# Minibinder swaps against an Enterococcus FeS cluster biogenesis domain-containing protein

A tyrosine, next to a proline on a target helix, was the most distinctive residue of this site on the FeS cluster biogenesis domain-containing protein from Enterococcus. Around it lay hydrophobic and acidic side chains, which a 72-residue minibinder faced with its first and third helices.

Target sequence: MKIILDERVTDWLQGKLQPQDRLYLDFEDGIGPFANTEISCRLDLSFRLIITGKNYPEKGLEVYNIPVETSVGVFHIKESSLPYFEEENFLTFSPQMALRLKGASGILADNIPLLRMSQEQAGVKE

Starting binder: SLLYKIKRRIINKIERIFLLILHKVIRKFGPNSKLANKLIEFAQKEPEFDPEFIKRVFLLKEIYERREKENQ

Predicted structure:
Amino acid sequence: MKIILDERVTDWLQGKLQPQDRLYLDFEDGIGPFANTEISCRLDLSFRLIITGKNYPEKGLEVYNIPVETSVGVFHIKESSLPYFEEENFLTFSPQMALRLKGASGILADNIPLLRMSQEQAGVKE
Amino acid sequence: SLLYKIKRRIINKIERIFLLILHKVIRKFGPNSKLANKLIEFAQKEPEFDPEFIKRVFLLKEIYERREKENQ
Repeated sequence: MKIILDERVTDWLQGKLQPQDRLYLDFEDGIGPFANTEISCRLDLSFRLIITGKNYPEKGLEVYNIPVETSVGVFHIKESSLPYFEEENFLTFSPQMALRLKGASGILADNIPLLRMSQEQAGVKE
Repeated sequence: SLLYKIKRRIINKIERIFLLILHKVIRKFGPNSKLANKLIEFAQKEPEFDPEFIKRVFLLKEIYERREKENQ
């Protein structure tokens, strides 16, 4: 499985990253430490691009056990999200300048937000 | 050829919607629930679904079966 960033996304994302940042292409399935702690049961499932800094707690992040090399570094992927990827996945900008994930079959996800998670947002995850 | 491309795009969209529905069913009722198994059986019998898509359907089931086992 490959994640391929186009040149515009590569340049843009490189401008957002700091040397010890980690990247997660997160599927909102309720698994892992980034899950919304409100128990309201999310009925919609979507992707988020998440950045954590050097001091972000590692507890719970072991579920992101699939590293994928890209032009900006390693994207960390949850195994539970693999069914939503294709063999080659392209991260591009939409005409509205939002992040979009595409595969051979078409648009896999649209309007993917970029989020930087702070230690305060980490919460306690066992 | 244009009609084939349009048909493939429609079927791919249906496949993605089906996978999201199956995912919600598996989360709510479990990967071995009656409803989840019926949806998977339907997918297996649908001749328009890509065999690679069927592999992803089973992967989803297997992931949640493993997760249940680990959370015992």

All structures and binding effects here were predicted by computation, and none was measured. Each mutant was made from, and compared with, the parent sequence, meaning the best design up to that point.

## 1. H23Q

Binder His23, on helix 1, lay against target Phe27, Leu45 and Tyr84 and hydrogen-bonded to the tyrosine. In the H23Q mutant, the predicted interaction with the target was greatly strengthened.

Gln23 kept the Tyr84 contacts and added a hydrogen bond to target Asp29, while the backbone of binder Leu19 gained one to Tyr84. The flexible amide probably suited these polar partners better than the ring had. H23Q was carried forward.

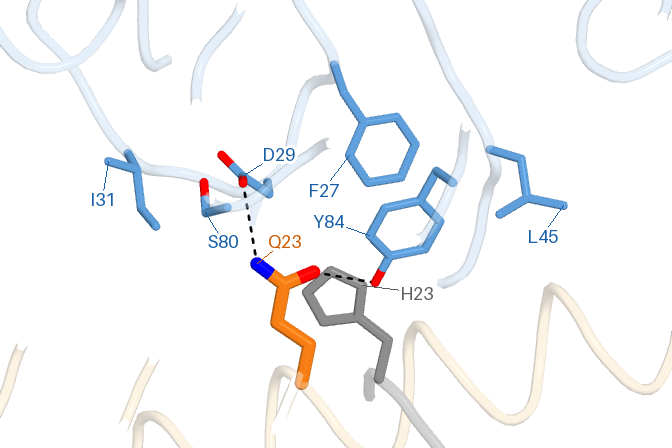
H23Q, with the old side chain gray, the new one orange and target residues, including Phe27, Asp29 and Tyr84, blue. The close-ups each come from a single predicted structure, whose polar contacts are dashed; the discussion ignores those that don't recur across predictions.

## 2. L59K

Binder Leu59, on helix 3, rested on target Leu82 and Pro83. There was reason to expect that L59K made binding much weaker.

Lys59 left both for a salt bridge with target Glu79. Elsewhere, binder Arg67 gained contact with target Ile31, and binder Asn12 lost its packing against target Ser105. The ion pair apparently could not repay the lost hydrophobic contact, and Leu59 stayed.

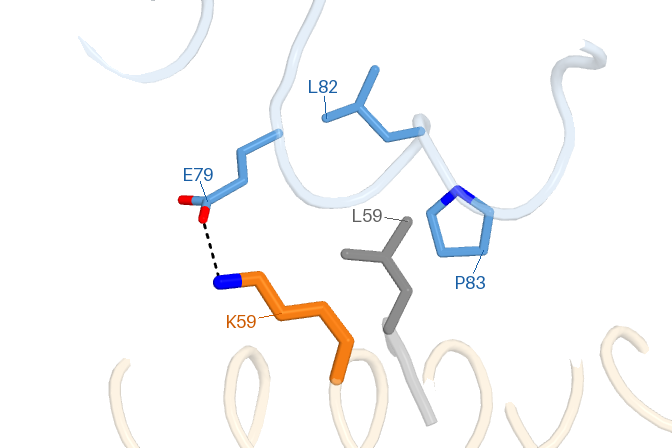
L59K beside target Glu79, Leu82 and Pro83.

## 3. R56L+L60V

Binder Arg56 and Leu60, on helix 3, both touched target Pro83, and the arginine also hydrogen-bonded to the backbone of target Phe85. The R56L+L60V mutant showed sharply reduced predicted binding.

It could not be placed reliably on the target and was dropped. Leucine lacks arginine's hydrogen-bonding group and valine has less reach than leucine, so either swap may have been responsible.

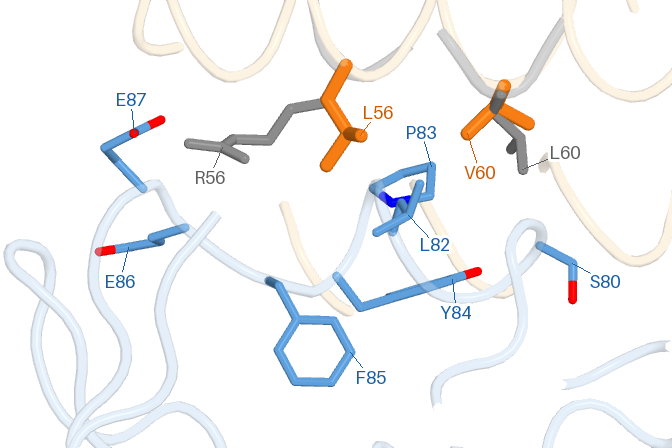
R56L+L60V laid onto the parent's pose, near target Pro83 and Phe85.

## 4. L20D

Binder Leu20, on helix 1, sat among target Phe27, Leu43 and Tyr84. Computationally, the binder carrying L20D bound far less favorably than the parent sequence.

No dependable arrangement of the complex emerged, and the swap was discarded. A carboxylate would probably pay heavily for shedding water in this hydrophobic patch.

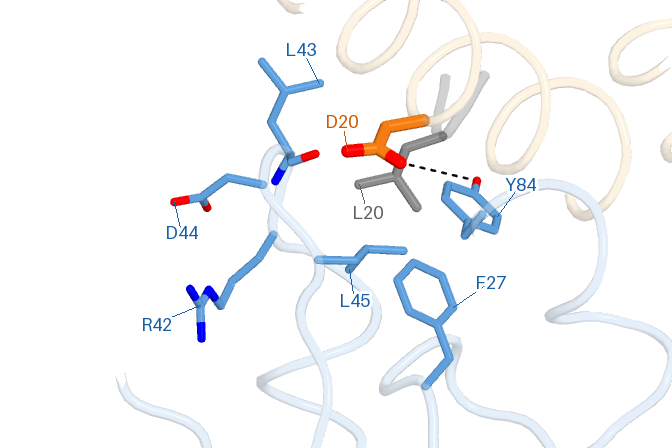
L20D among target Phe27, Leu43, Leu45 and Tyr84.

## 5. L19Y+R56A

Binder Leu19, on helix 1, lay across target Pro83 and Tyr84, while binder Arg56 met Pro83 and the Phe85 backbone. The predicted binding outlook for L19Y+R56A was strongly negative.

The mutant's position on the target was uncertain. Tyrosine may have crowded the target helix, or alanine may have given up useful contacts, but the effects could not be separated. Neither swap was kept.

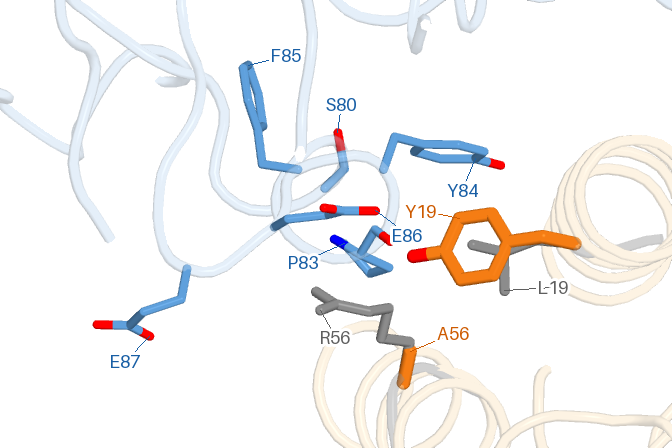
L19Y+R56A superimposed on the parent's pose, with target Pro83, Tyr84 and Phe85.

## 6. L19R

This swap changed only binder Leu19, the neighbor of target Pro83 and Tyr84. In the L19R mutant, the modelled interaction was greatly weakened.

There was no trustworthy complex to inspect, and Leu19 remained. The proline and tyrosine rings plausibly favored a compact nonpolar partner over a long, charged one.

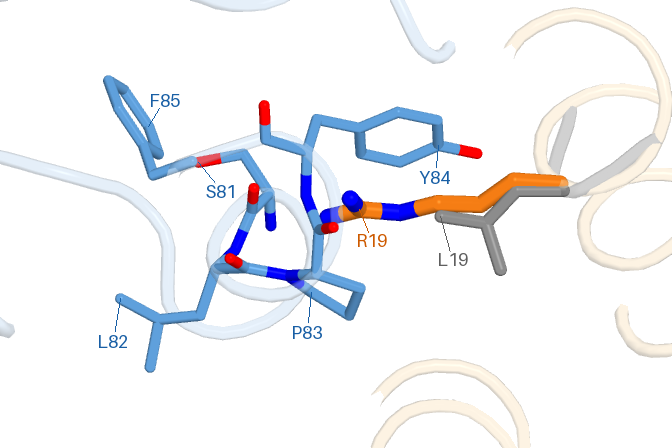
L19R laid onto the parent's pose, beside target Pro83 and Tyr84.

## 7. Q23I+R27K

Binder Gln23 hydrogen-bonded to target Asp29 and Tyr84. One turn along, binder Arg27 bonded to the Asp29 backbone and touched target Ile31. Q23I+R27K was expected to make binding much weaker.

The binding geometry was left unresolved, and the pair was rejected. Isoleucine cannot form side-chain hydrogen bonds and lysine offers fewer than arginine, so either might have loosened the hold on this loop.

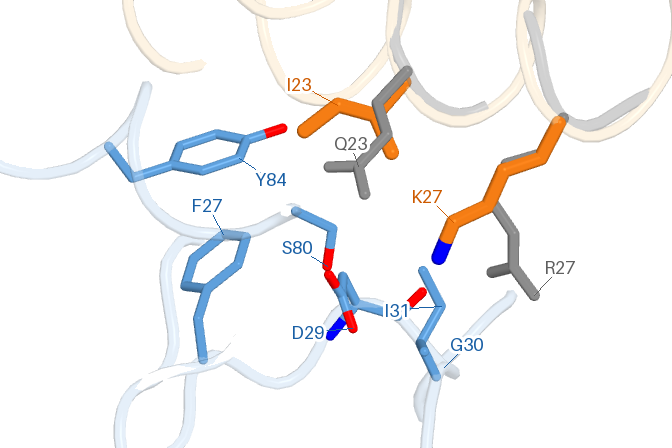
Q23I+R27K overlaid on the parent's pose, near target Asp29, Ile31 and Tyr84.

## 8. N12R+L20F

Binder Asn12, on helix 1, touched target Ser105 and hydrogen-bonded to its backbone, while binder Leu20 met target Phe27, Leu43 and Tyr84. The N12R+L20F mutant showed improved predicted binding.

Arg12 still touched Ser105 but lacked the hydrogen bond. Phe20 kept leucine's partners and also reached target Asp29 and Leu45, suggesting that the ring filled the patch better, although this mutant alone could not assign credit. Both swaps entered the parent sequence.

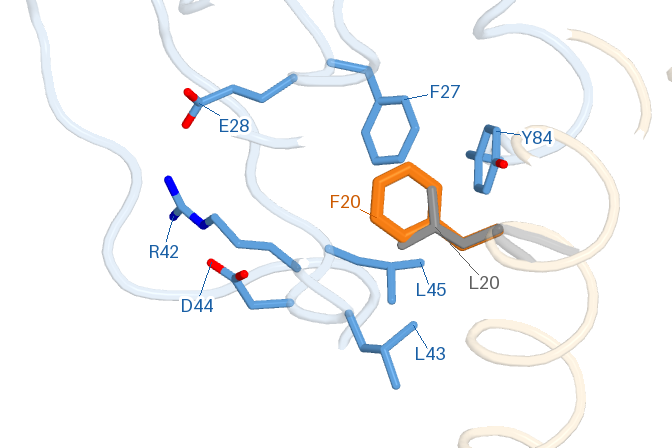
L20F among target Phe27, Leu43, Leu45 and Tyr84.

## 9. I21V+R56I

Binder Ile21, on helix 1, only grazed target Leu43, and binder Arg56 leaned on target Pro83. Computationally, the binder carrying I21V+R56I bound much less favorably than the parent sequence.

No convincing placement was found, and both swaps were dropped. A branched isoleucine may have fitted Pro83 poorly, but Arg56 was never swapped alone, so its role stayed unproven.

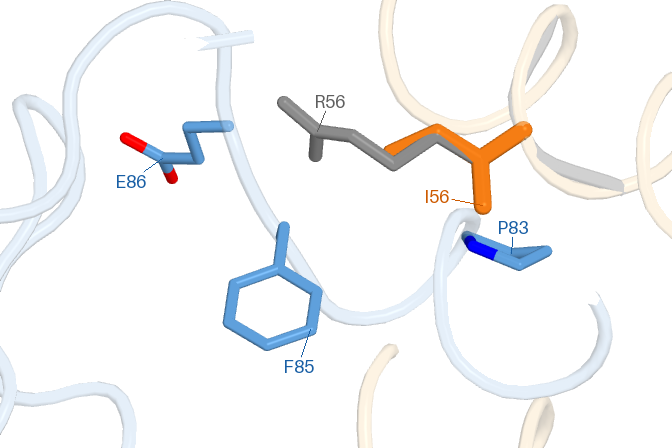
R56I laid onto the parent's pose, with target Pro83, Phe85 and Glu86.

## 10. F20L

This swap restored leucine where binder Phe20 touched target Phe27, Asp29, Leu43, Leu45 and Tyr84. The computed binding outlook for F20L was strongly negative.

Leu20 retained Phe27, Leu45 and Tyr84 but missed Asp29 and Leu43. Because binder Arg12 was unchanged, this isolated a benefit from phenylalanine, probably its broader coverage of the patch. Phe20 was retained.

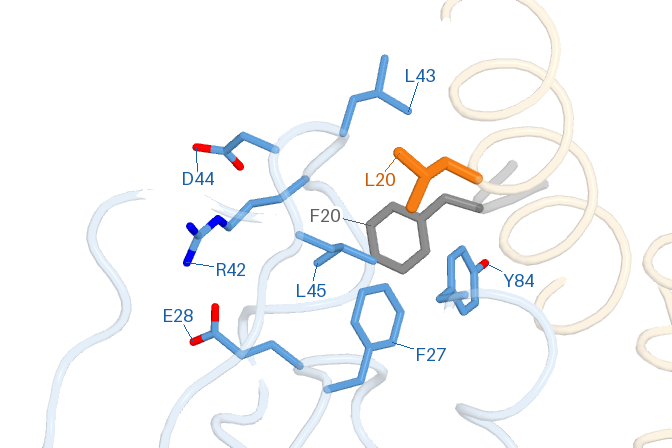
F20L facing target Phe27, Leu43, Leu45 and Tyr84.

## 11. Q23I

Binder Gln23, hydrogen-bonded to target Asp29 and Tyr84, was now swapped by itself. In the Q23I mutant, the predicted interaction was severely weakened.

Its contacts could not be assigned with confidence, and it was set aside. Isoleucine was thus harmful even with binder Arg27 intact, probably because the position needed a hydrogen-bonding side chain.

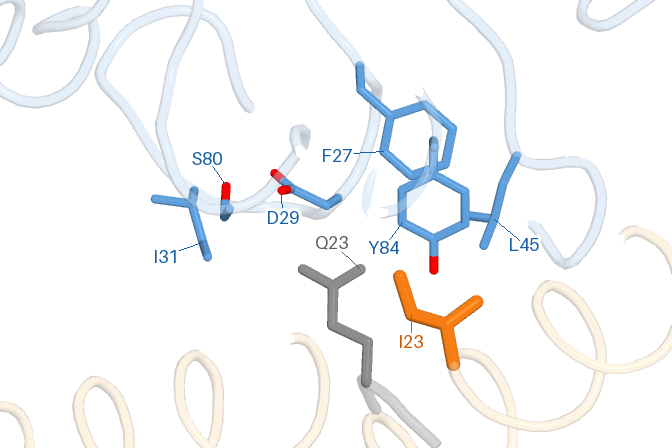
Q23I near target Phe27, Asp29 and Tyr84.

## 12. Q23D+R67Q

Binder Gln23 bridged target Asp29 and Tyr84, while binder Arg67, on helix 3, just brushed target Ile31. There was reason to expect that Q23D+R67Q made binding stronger.

Asp23 kept the packing and hydrogen bond with Tyr84 but put its negative charge near that of Asp29. Gln67 made only marginal contact with target Glu79. These contacts did not explain the gain, and neither swap could be credited alone. Both were carried forward.

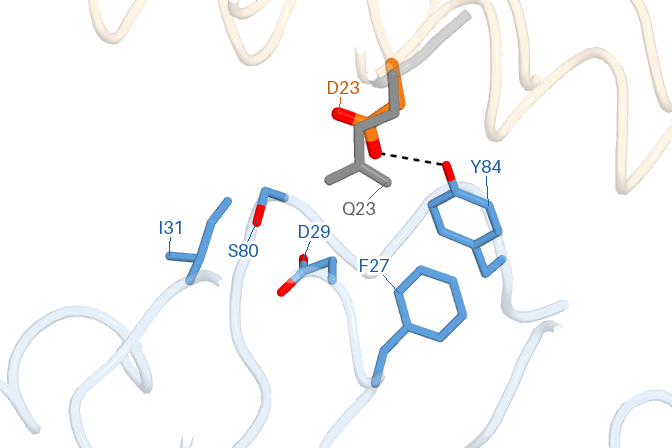
Q23D beside target Asp29, Ile31 and Tyr84.

## 13. D23W+I63Y

Binder Asp23 hydrogen-bonded to target Tyr84, and binder Ile63, on helix 3, lay against target Glu79 and Pro83. The D23W+I63Y mutant showed greatly reduced binding in the model.

Trp23 touched target Asp29 and Ile39 but left Tyr84, while Tyr63 traded Pro83 for target Ser80. Binder Phe20 lost target Phe27 and Asp29 and gained Arg42, and binder Arg16 lost its bond to the Tyr84 backbone. One or both bulky rings probably displaced the interface, and neither was kept.

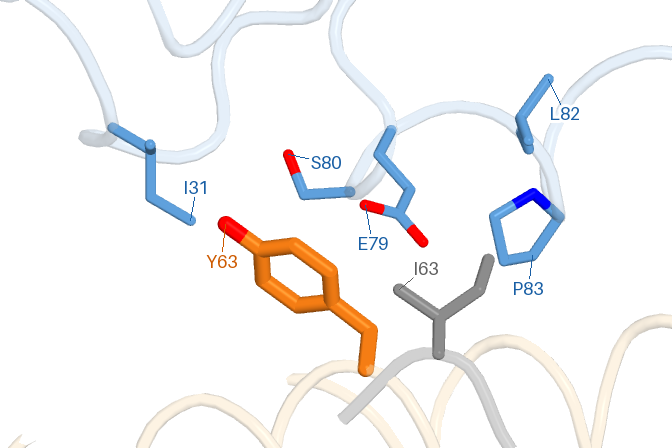
I63Y near target Glu79, Ser80 and Pro83.

## 14. I63Q

Here binder Ile63 alone was replaced, at its contact with target Glu79 and Pro83. Computationally, the binder carrying I63Q bound far less favorably than the parent sequence.

The model settled on no reliable complex, and Ile63 stayed. A polar amide was presumably a poor substitute for hydrocarbon against the proline ring.

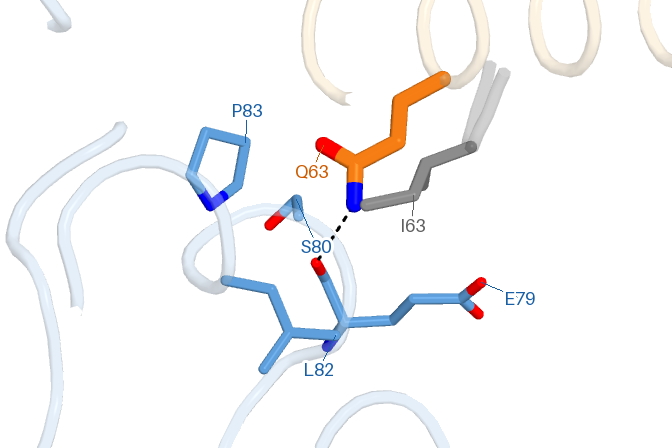
I63Q beside target Glu79, Ser80, Leu82 and Pro83.

## 15. R16N+R66Y

Binder Arg16, on helix 1, rested on target Leu108 and hydrogen-bonded to the backbones of Tyr84 and Leu108. Binder Arg66, on helix 3, formed a salt bridge with target Glu79. The predicted binding outlook for R16N+R66Y was strongly negative.

How this mutant would sit was unclear, and it was dropped. Asparagine was possibly too short to reach those backbones, and tyrosine lacked the charge for the salt bridge; either could have mattered.

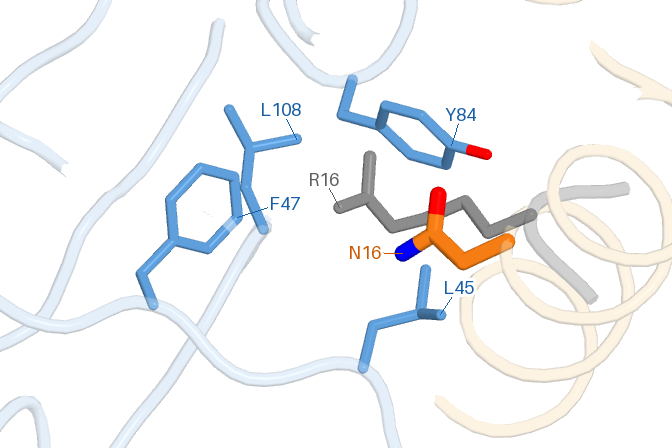
R16N with target Leu45, Phe47, Tyr84 and Leu108.

## 16. Y64D

Binder Tyr64, on helix 3, made only glancing contact with target Ile31 and Ser80. In the Y64D mutant, the computed interaction was greatly weakened.

Asp64 had no consistent partner on the target. Binder Leu19 lost its backbone bond to target Tyr84, and binder Asp23 no longer lay close to target Asp29. The tyrosine's slight contacts hardly explained so large an effect, though it may have supported the binder's own helix packing. Tyr64 was kept.

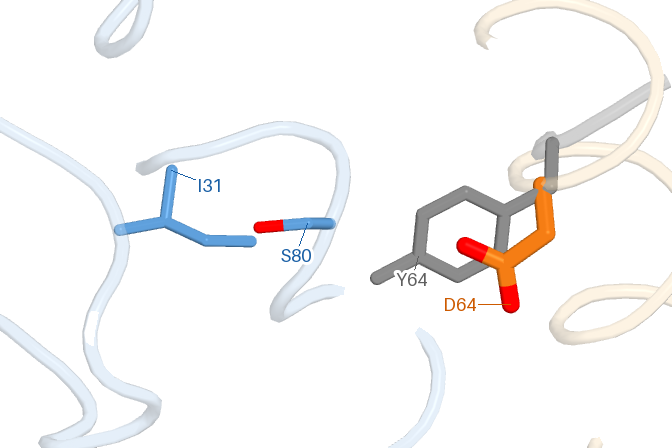
Y64D near target Ile31 and Ser80.

## The resulting design

The best design was mutant 12, which carried N12R+L20F+H23D+R67Q relative to the start. It was predicted to bind far better than the starting binder, and its interface was modelled with confidence.

Final binder: SLLYKIKRRIIRKIERIFLFILDKVIRKFGPNSKLANKLIEFAQKEPEFDPEFIKRVFLLKEIYERQEKENQ

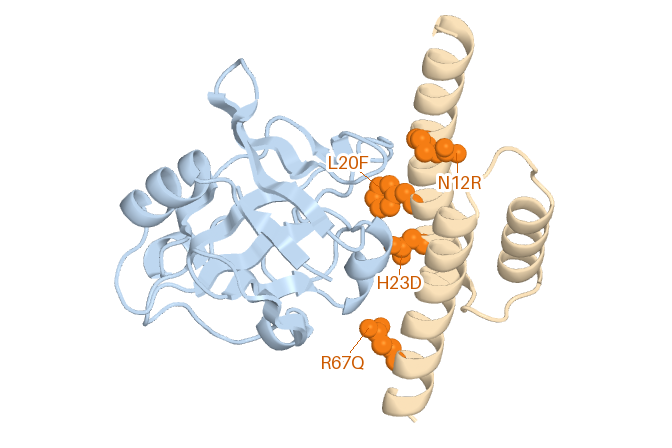
The whole final complex, with the target pale blue, the binder pale orange and side chains that differ from the start as orange spheres.

## What this target wants from a binder

The predictions favored an interface built around target Pro83 and Tyr84. On binder helix 1, that meant leucine at 19 against both rings, phenylalanine at 20 across the target's Phe27, Leu43 and Leu45 patch, and a modestly sized polar residue at 23 that hydrogen-bonded to Tyr84. Glutamine served there, as did aspartate when accompanied by binder Gln67.

On helix 3, the predictions favored aliphatic side chains at 59 and 63 against target Pro83. Binder Arg56 and Leu60 also touched that proline, Arg16 and Arg27 bonded to the target backbone, and Arg66 paired with target Glu79. These looked worth preserving, although they were changed only in double mutants.

The predictions disfavored charged or polar replacements at binder positions 19, 20, 59 and 63, isoleucine at 23, and large aromatics at 23 and 63 together. They also disfavored aspartate in place of binder Tyr64, so slight contact with the target did not mark a position as free to change.